# A nanobody against bacterial acylphosphatase, change by change

The starting design was a nanobody that met bacterial acylphosphatase with all three CDR loops and part of its framework.

Target sequence: MSPDKVAAHIIISGVVQGVGFRYFVYRKAGEYNLKGYVRNLYNEDVEIEVEGDKGMILDFIKDLKIGPRSAHVTGVNIEWKEFENSYPDFQIKF

Starting nanobody: EVQLVESGGGLVQPGGSLRLSCAASGFTGIIKEMSWVRQAPGKGLEWVATIIISSGVTDYVDSVKGRFTISRDNAKKSLYLQMNSLRAEDTAVYYCAAFILLLGPGPIYPDYRGQGTLVTVSS

The predicted pose of the binder on its target:
């Protein structure tokens, strides 16, 4: 059993599309051994689902608030969820 | 209307090479990101490679690093994927995708995507 495994649904707002944000997220998720996905939404936000160790997700979220150099993050909305082992890897969705 | 047209797919033996092309047209605007994604038979879309237009920075899914090279021609609004040392698992329909800021009114779409070009790696 992984006692601190959780999941999160995260919405990132700001100047976050067209600035390499999804690829930044992909690399950070790999660094923290997180599974899930990232995608651009029609309302100009970025959507992320992650699952894994809660401590790693918290560190991941700290990096998301900074973003890549060209991004300007103005909001981070987090919905915590139960870990369901739903993702075999981390993917960028198009 | 935005058009992305892929070409260069085909049948190739393992270890072979192919060069895919994508031409973007039908709009006035600024391309910010261009990507290749692929879909193997019966599978979902998998991101392959991206180039960030402003910085020229490229990135690749780990399974293709060292074998595939993404590049572009800004003047022609064209994207390329050089695929070397091809393997059976590279068999897929390859799509060009782009994040484009159109000049004029209208919504911003997450990404535009072409019709795809089939790559088959088989003996």

All structures and effects on binding described here were predicted by computation, and none was measured. Numbering runs sequentially along each chain, without an antibody scheme, and residues belong to the nanobody unless labelled as the target's.

At the centre, E33 in CDR1 formed a salt bridge with target R22 and hydrogen bonds to the loop backbone at target V19 and G20. S35, W47, T50 and I52 surrounded the target's helical Y23, while S35, V37, W47 and A97 enclosed target F94. D59 and D62 paired with target R27. CDR3 lay across target Q17, N40, Y42 and E44, and its D111 also paired with target R22. Each variant was made from the best design so far, called the parent.

## The CDR3 edge and the centre around target R22

V57R, G104V, G106S and P110F together sharply decreased predicted affinity. Of these positions, only P110 in CDR3 had made steady contact, against target N40 and Y42. The variant could not be placed reliably on the target, so the cause remained unclear, although replacing two glycines may have restricted how CDR3 could bend.

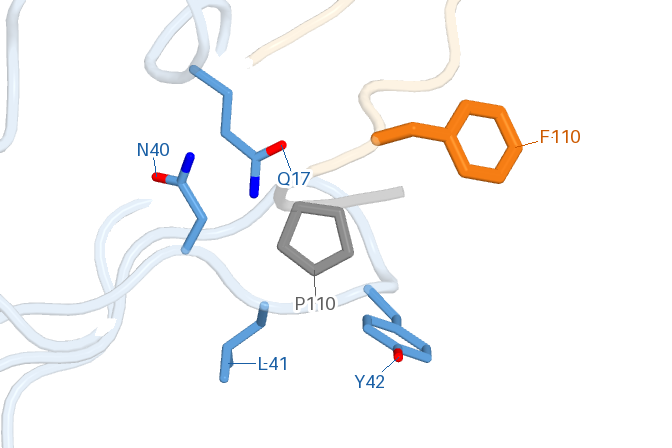
P110F, overlaid on the parent's pose near target Q17, N40 and Y42, with the old side chain gray, the new one orange and target residues blue. Each close-up shows one of several predicted models, with close polar atoms joined by dashes; only those that persist from model to model count as bonds in the text.

With E33D, S35V, D59E and I108V, predicted affinity decreased. Aspartate kept the charge at position 33 but lost the salt bridge and backbone hydrogen bonds, plausibly because it is one carbon shorter. V35 packed against target Y23 without serine's hydrogen bond, and V108 lost contact with target E44. E59 preserved the pairing with target R27.

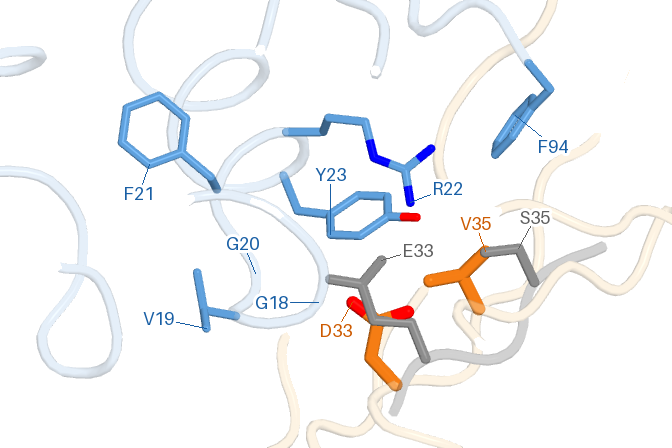
E33D and S35V beside target V19, G20, R22, Y23 and F94.

The combination K32Q, E33T, D59G and A97Y brought a large decrease in predicted affinity. It removed acids that had paired with target R22 and R27, and put a bulky ring where alanine had fitted against target F94. Either could have hurt, but no dependable arrangement of the complex emerged.

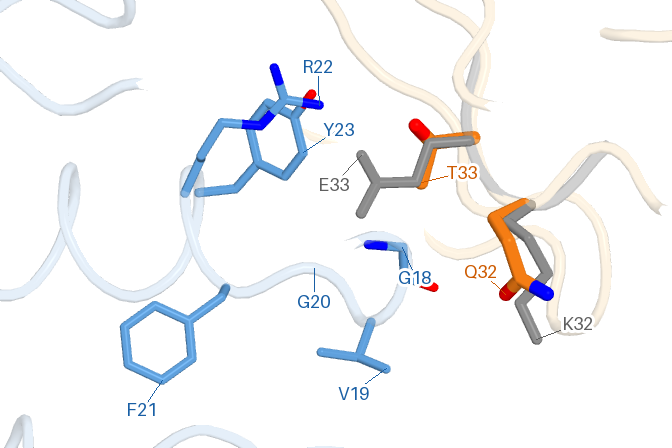
E33T and K32Q, overlaid on the parent's pose near target G18, R22 and Y23.

E33W, S35M, F99T and P110Q decreased predicted affinity steeply and left the binding position uncertain. Tryptophan could not supply glutamate's negative charge opposite target R22. In CDR3, threonine also removed the ring that had rested on target Q17 and G18.

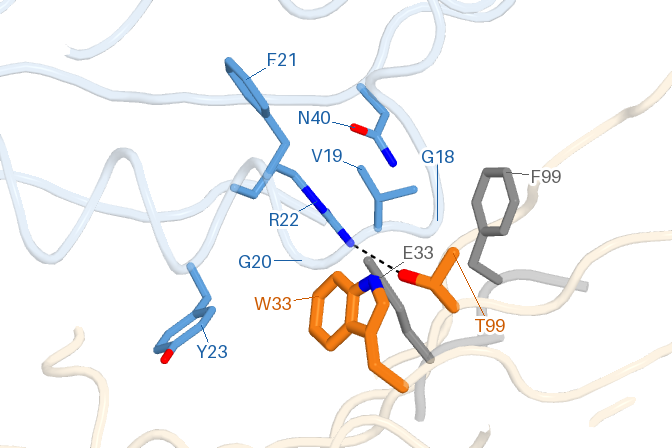
E33W and F99T near target G18, R22, Y23 and N40.

For E33W, S35A, I52Q and P110N, the decrease in predicted affinity was also large, again without a trustworthy placement. Besides the central acid, this variant gave up a hydroxyl and a hydrophobic side chain that had both met target Y23, probably weakening neighbouring contacts at once.

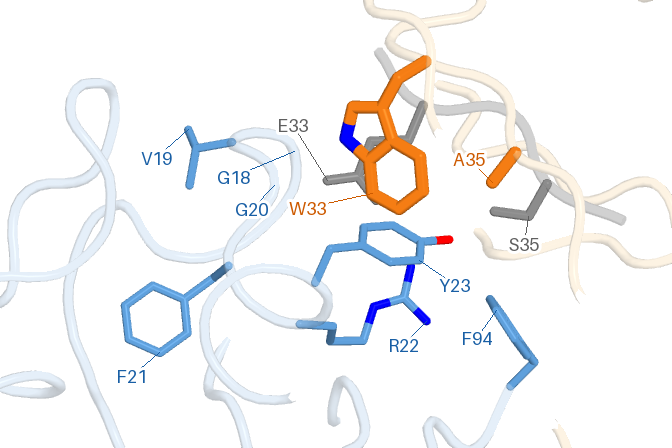
E33W and S35A near target R22, Y23 and F94.

A variant carrying E33Y, F99Y, P110L and D111I showed greatly decreased predicted affinity. Its new contacts could not be read with confidence, but both acids that had paired with target R22 were gone. Covering an arginine without a countercharge would be expected to be costly.

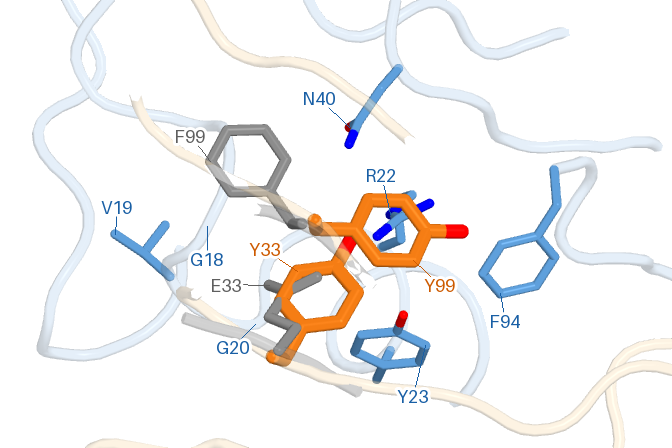
E33Y and F99Y, overlaid on the parent's pose near target G18, R22 and N40.

## Packing around target Y23, Y42 and F94

K32N, T50L, I52L and P110I left predicted affinity about the same, and the starting design remained the parent. In CDR2, L50 still lay against target Y23 without threonine's hydrogen bond, while L52 shifted from that ring to target V19. I110 lost proline's contacts, and N32 only grazed target G18. Neither the T50 hydrogen bond nor the P110 packing appeared essential.

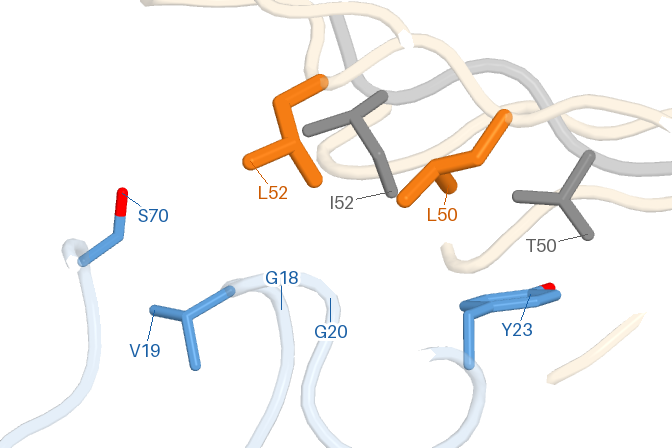
I52L and T50L beside target V19, G20 and Y23.

After K32L, I100V, L102G and P110F, predicted affinity decreased. L32 kept contact with target G18, but F110 left target N40 and Y42, and both S35 and W47 lost their packing on target F94. New CDR3 contacts with target E44 apparently did not compensate. Positions 100 and 102 made no steady contact before or after, so any effect from them was probably on loop shape.

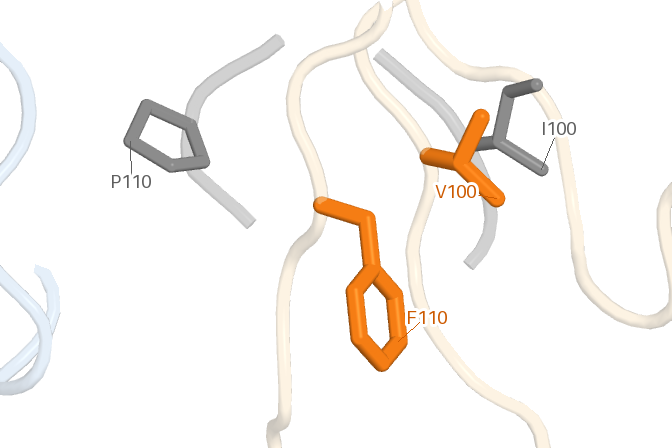
P110F and I100V, with the parent overlaid on the new pose and no target residue close enough to draw.

S35I, V57E, F99L and Y109T increased predicted affinity, and all four were carried forward. I35 gave up the hydrogen bond to target Y23 but offered target F94 a larger hydrophobic partner, a plausible benefit. L99 made only light contact where phenylalanine had packed, T109 lost tyrosine's contact with target Y42, and E57 had no steady partner. E33 traded its backbone hydrogen bonds for packing on target Y23. With so much lost, the contacts did not fully explain the gain.

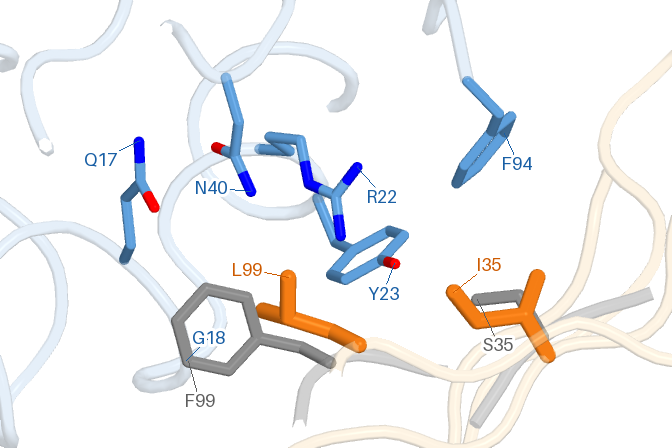
F99L and S35I among target Q17, G18, Y23 and F94.

## The rim at target E44 and S70, and the base of CDR3

Adding S54F, L101K, P107I and I108T produced an increase in predicted affinity and a new parent. Three positions that had lacked steady contacts now reached the target. F54 in CDR2 rested on target S70, K101 formed a salt bridge with target E44, and I107 packed against target Y42. T108 lost isoleucine's contact with target E44. The wider footprint and complementary charge probably helped, though no change was tested alone.

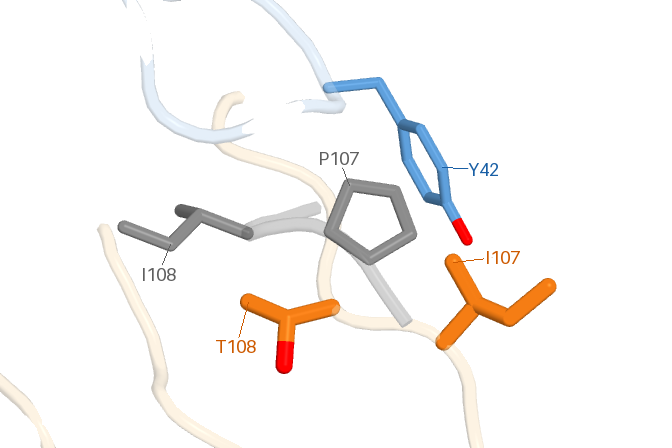
P107I and I108T beside target Y42, with the parent overlaid on the new pose.

I35T, I52Q, L99Y and D111N decreased predicted affinity despite adding hydrogen bonds. T35 bonded to target Y23, Y99 to target Q17, and N111 to target R22 and N40. However, positions 35 and 47 stopped packing on target F94, Q52 moved from target G20 and Y23 to target V19, and E33 lost the bonds it had by then formed to target G18 and Y23. Polar groups must shed water on burial, so the new bonds may not have repaid these losses.

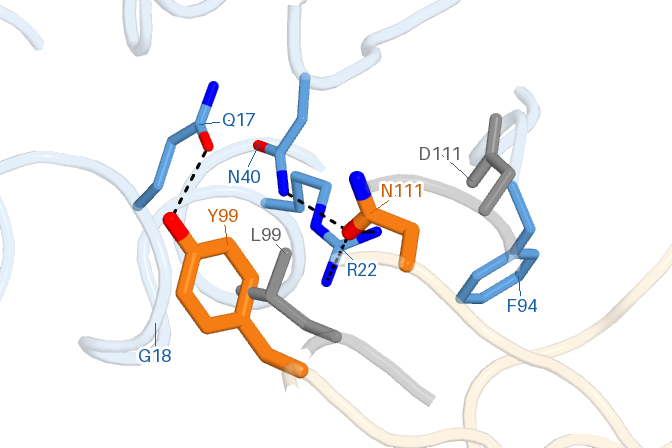
L99Y and D111N near target Q17, R22, N40 and F94.

With K32Y, F54K, P110A and D111E, predicted affinity was essentially unchanged, and the parent was kept. Y32 extended its packing from target G18 to target Q17. The longer E111 reached target R22, whereas this parent's D111 only brushed target F94. K54 and A110 lost their contacts with target S70 and N40, respectively, so gains and losses may have cancelled.

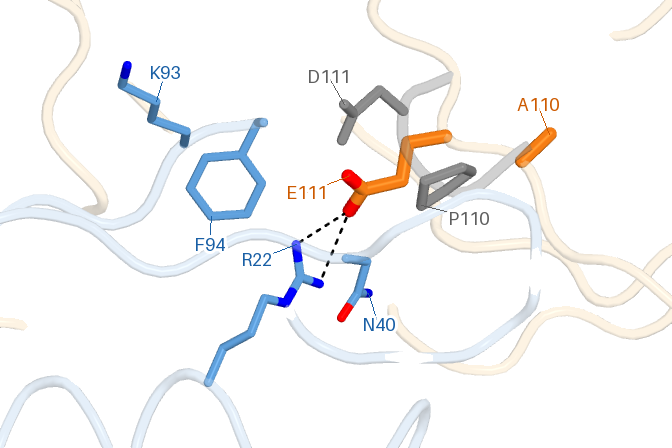
D111E and P110A near target R22, N40 and F94.

## CDR3 along target Y42, and the CDR2 flank

K32L, S55N, L103P and P110K increased predicted affinity, making this variant the parent. K110 packed on target Y42 where proline had met target N40; lysine's long hydrocarbon stem suits an aromatic face. Neighbouring T109 gained a backbone-to-backbone hydrogen bond with target Y42, a hydrogen bond to target Q17 and packing on target E44. L32 stayed on target G18, N55 skimmed target S70, and I52 lost its packing. A better-seated CDR3 seemed the likeliest explanation, perhaps aided by P103, which had no steady contact itself.

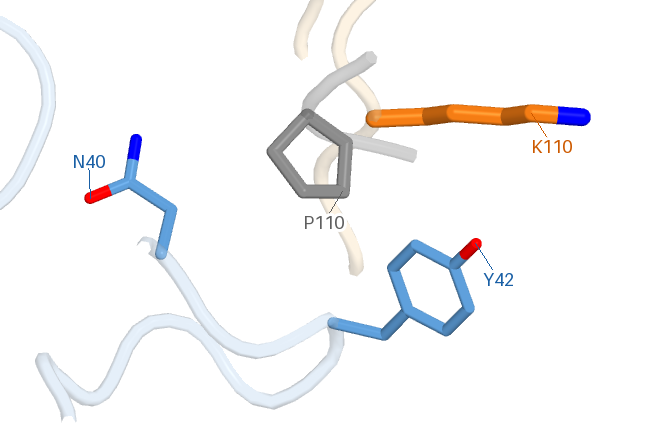
P110K beside target N40 and Y42.

The set I52V, F54S, I107R and T108I led to a decrease in predicted affinity. V52 found target V19, but S54 lost the packing on target S70, and neither R107 nor I108 made steady contact. The parent's I107 had by then settled on target E44. T109 also lost its backbone bond to target Y42, suggesting that CDR3 had loosened.

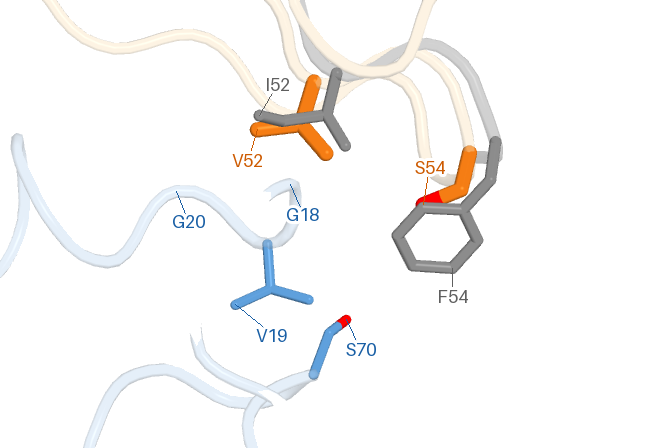
I52V and F54S near target V19, G20 and S70.

When L99N, K101R, I107T and T109L were introduced, predicted affinity decreased sharply. N99 gained a hydrogen bond to the backbone of target G18, but R101 and T107 scarcely reached target E44. Arginine thus kept lysine's charge without keeping its salt bridge. L109 packed on target Q17 and E44 but lost threonine's hydrogen bonds. Several supports for CDR3 appeared to have failed together.

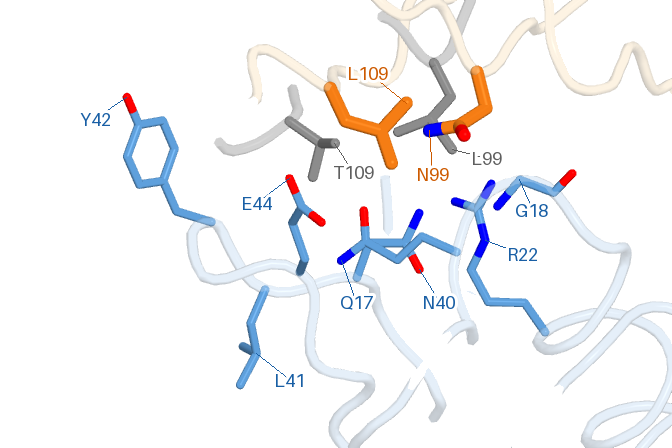
T109L and L99N among target Q17, G18, Y42 and E44.

## The target loop at G18 and the neighbouring helix

E33L, I35S, F54P and D111K gave a steep decrease in predicted affinity, with no reliable placement. In this parent, both E33 and D111 paired with target R22, so the variant removed one acid and reversed the other's charge, likely adding repulsion. It also replaced the hydrophobic partners of target F94 and S70 at positions 35 and 54.

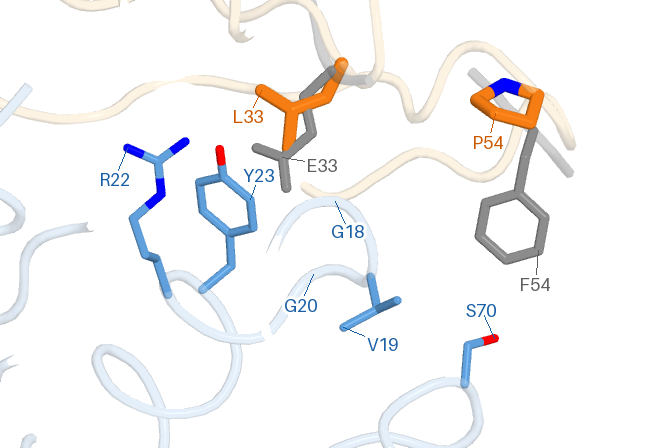
E33L and F54P, overlaid on the parent's pose near target R22, Y23 and S70.

Combining L32K, F54Y, L99H and T108E greatly decreased predicted affinity. Y54 hydrogen-bonded to target S70, and H99 to target Q17 and N40. Yet K32 made only slight contact with target G18, E33 lost its bond to that residue and its packing on target Y23, and W47 left target F94. E108 also brought a negative charge near target E44. A disturbed centre and repulsion were possible causes, though the contacts did not clearly account for so large a drop.

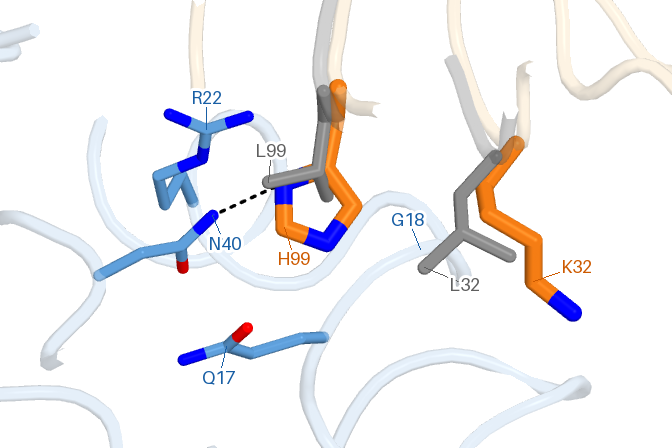
L99H and L32K near target Q17, G18, R22 and N40.

For L32E, E33L, L99Y and D111N, predicted affinity decreased by a wide margin, and the complex had no convincing arrangement. Both acidic partners of target R22 had become neutral, and leucine could not reproduce E33's hydrogen bonds. An acid next door at position 32 was apparently no substitute.

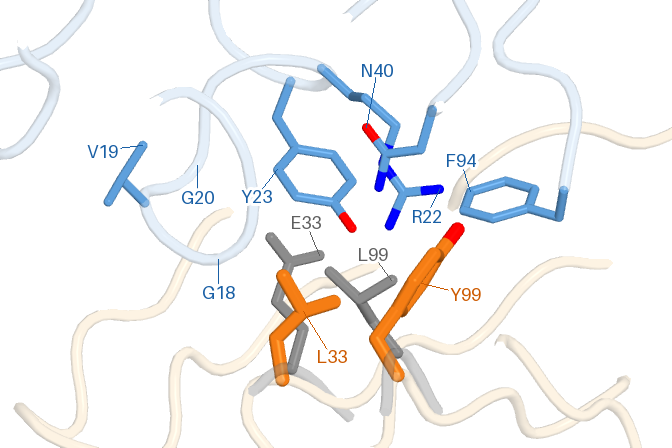
E33L and L99Y, overlaid on the parent's pose near target G18, R22, Y23 and N40.

## What this target wants from a binder

The best design carried K32L, S35I, S54F, S55N, V57E, F99L, L101K, L103P, P107I, I108T, Y109T and P110K. Its predicted affinity was far higher than the starting design's, and its interface was modelled with confidence.

Final nanobody: EVQLVESGGGLVQPGGSLRLSCAASGFTGIILEMIWVRQAPGKGLEWVATIIIFNGETDYVDSVKGRFTISRDNAKKSLYLQMNSLRAEDTAVYYCAALIKLPGPGITTKDYRGQGTLVTVSS

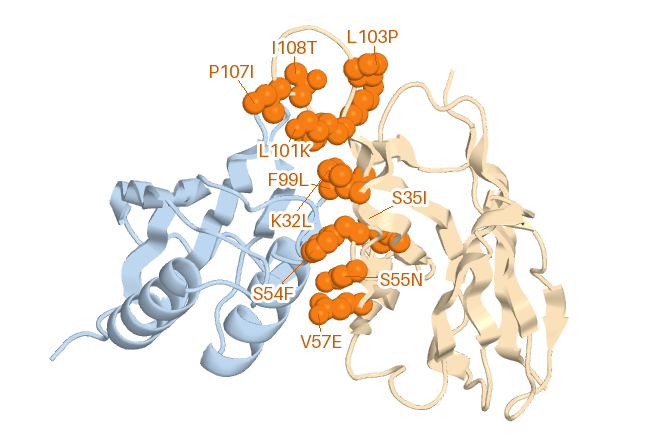
The whole final complex, with the target pale blue, the nanobody pale orange and side chains that differ from the start as orange spheres.

Above all, the predictions favored glutamate at position 33, facing target R22 and supported by an acid at 111. Every variant that replaced E33 fared worse, although each carried other changes too. They also favored hydrophobic I35, V37 and W47 around target F94, with W47 and T50 against target Y23. Acids at 59 and 62 stayed opposite target R27, though their contribution was never isolated.

At the rim, the favored combination had lysine at 101 and isoleucine at 107 against target E44, threonine at 109 hydrogen-bonding to target Q17 and Y42, and phenylalanine at 54 on target S70. Positions 32, 54 and 110 tolerated some variety, with leucine at 32 and lysine at 110 in the best design.

The predictions argued against shortening or neutralizing E33, placing positive charge by target R22, and disturbing the packing around target F94 or the seating of CDR3. Polar replacements at 99 appeared only in losing variants, even when they made new hydrogen bonds. Predicted affinity increased when the central acid and hydrophobic packing were kept and the surrounding loops were refitted to the target.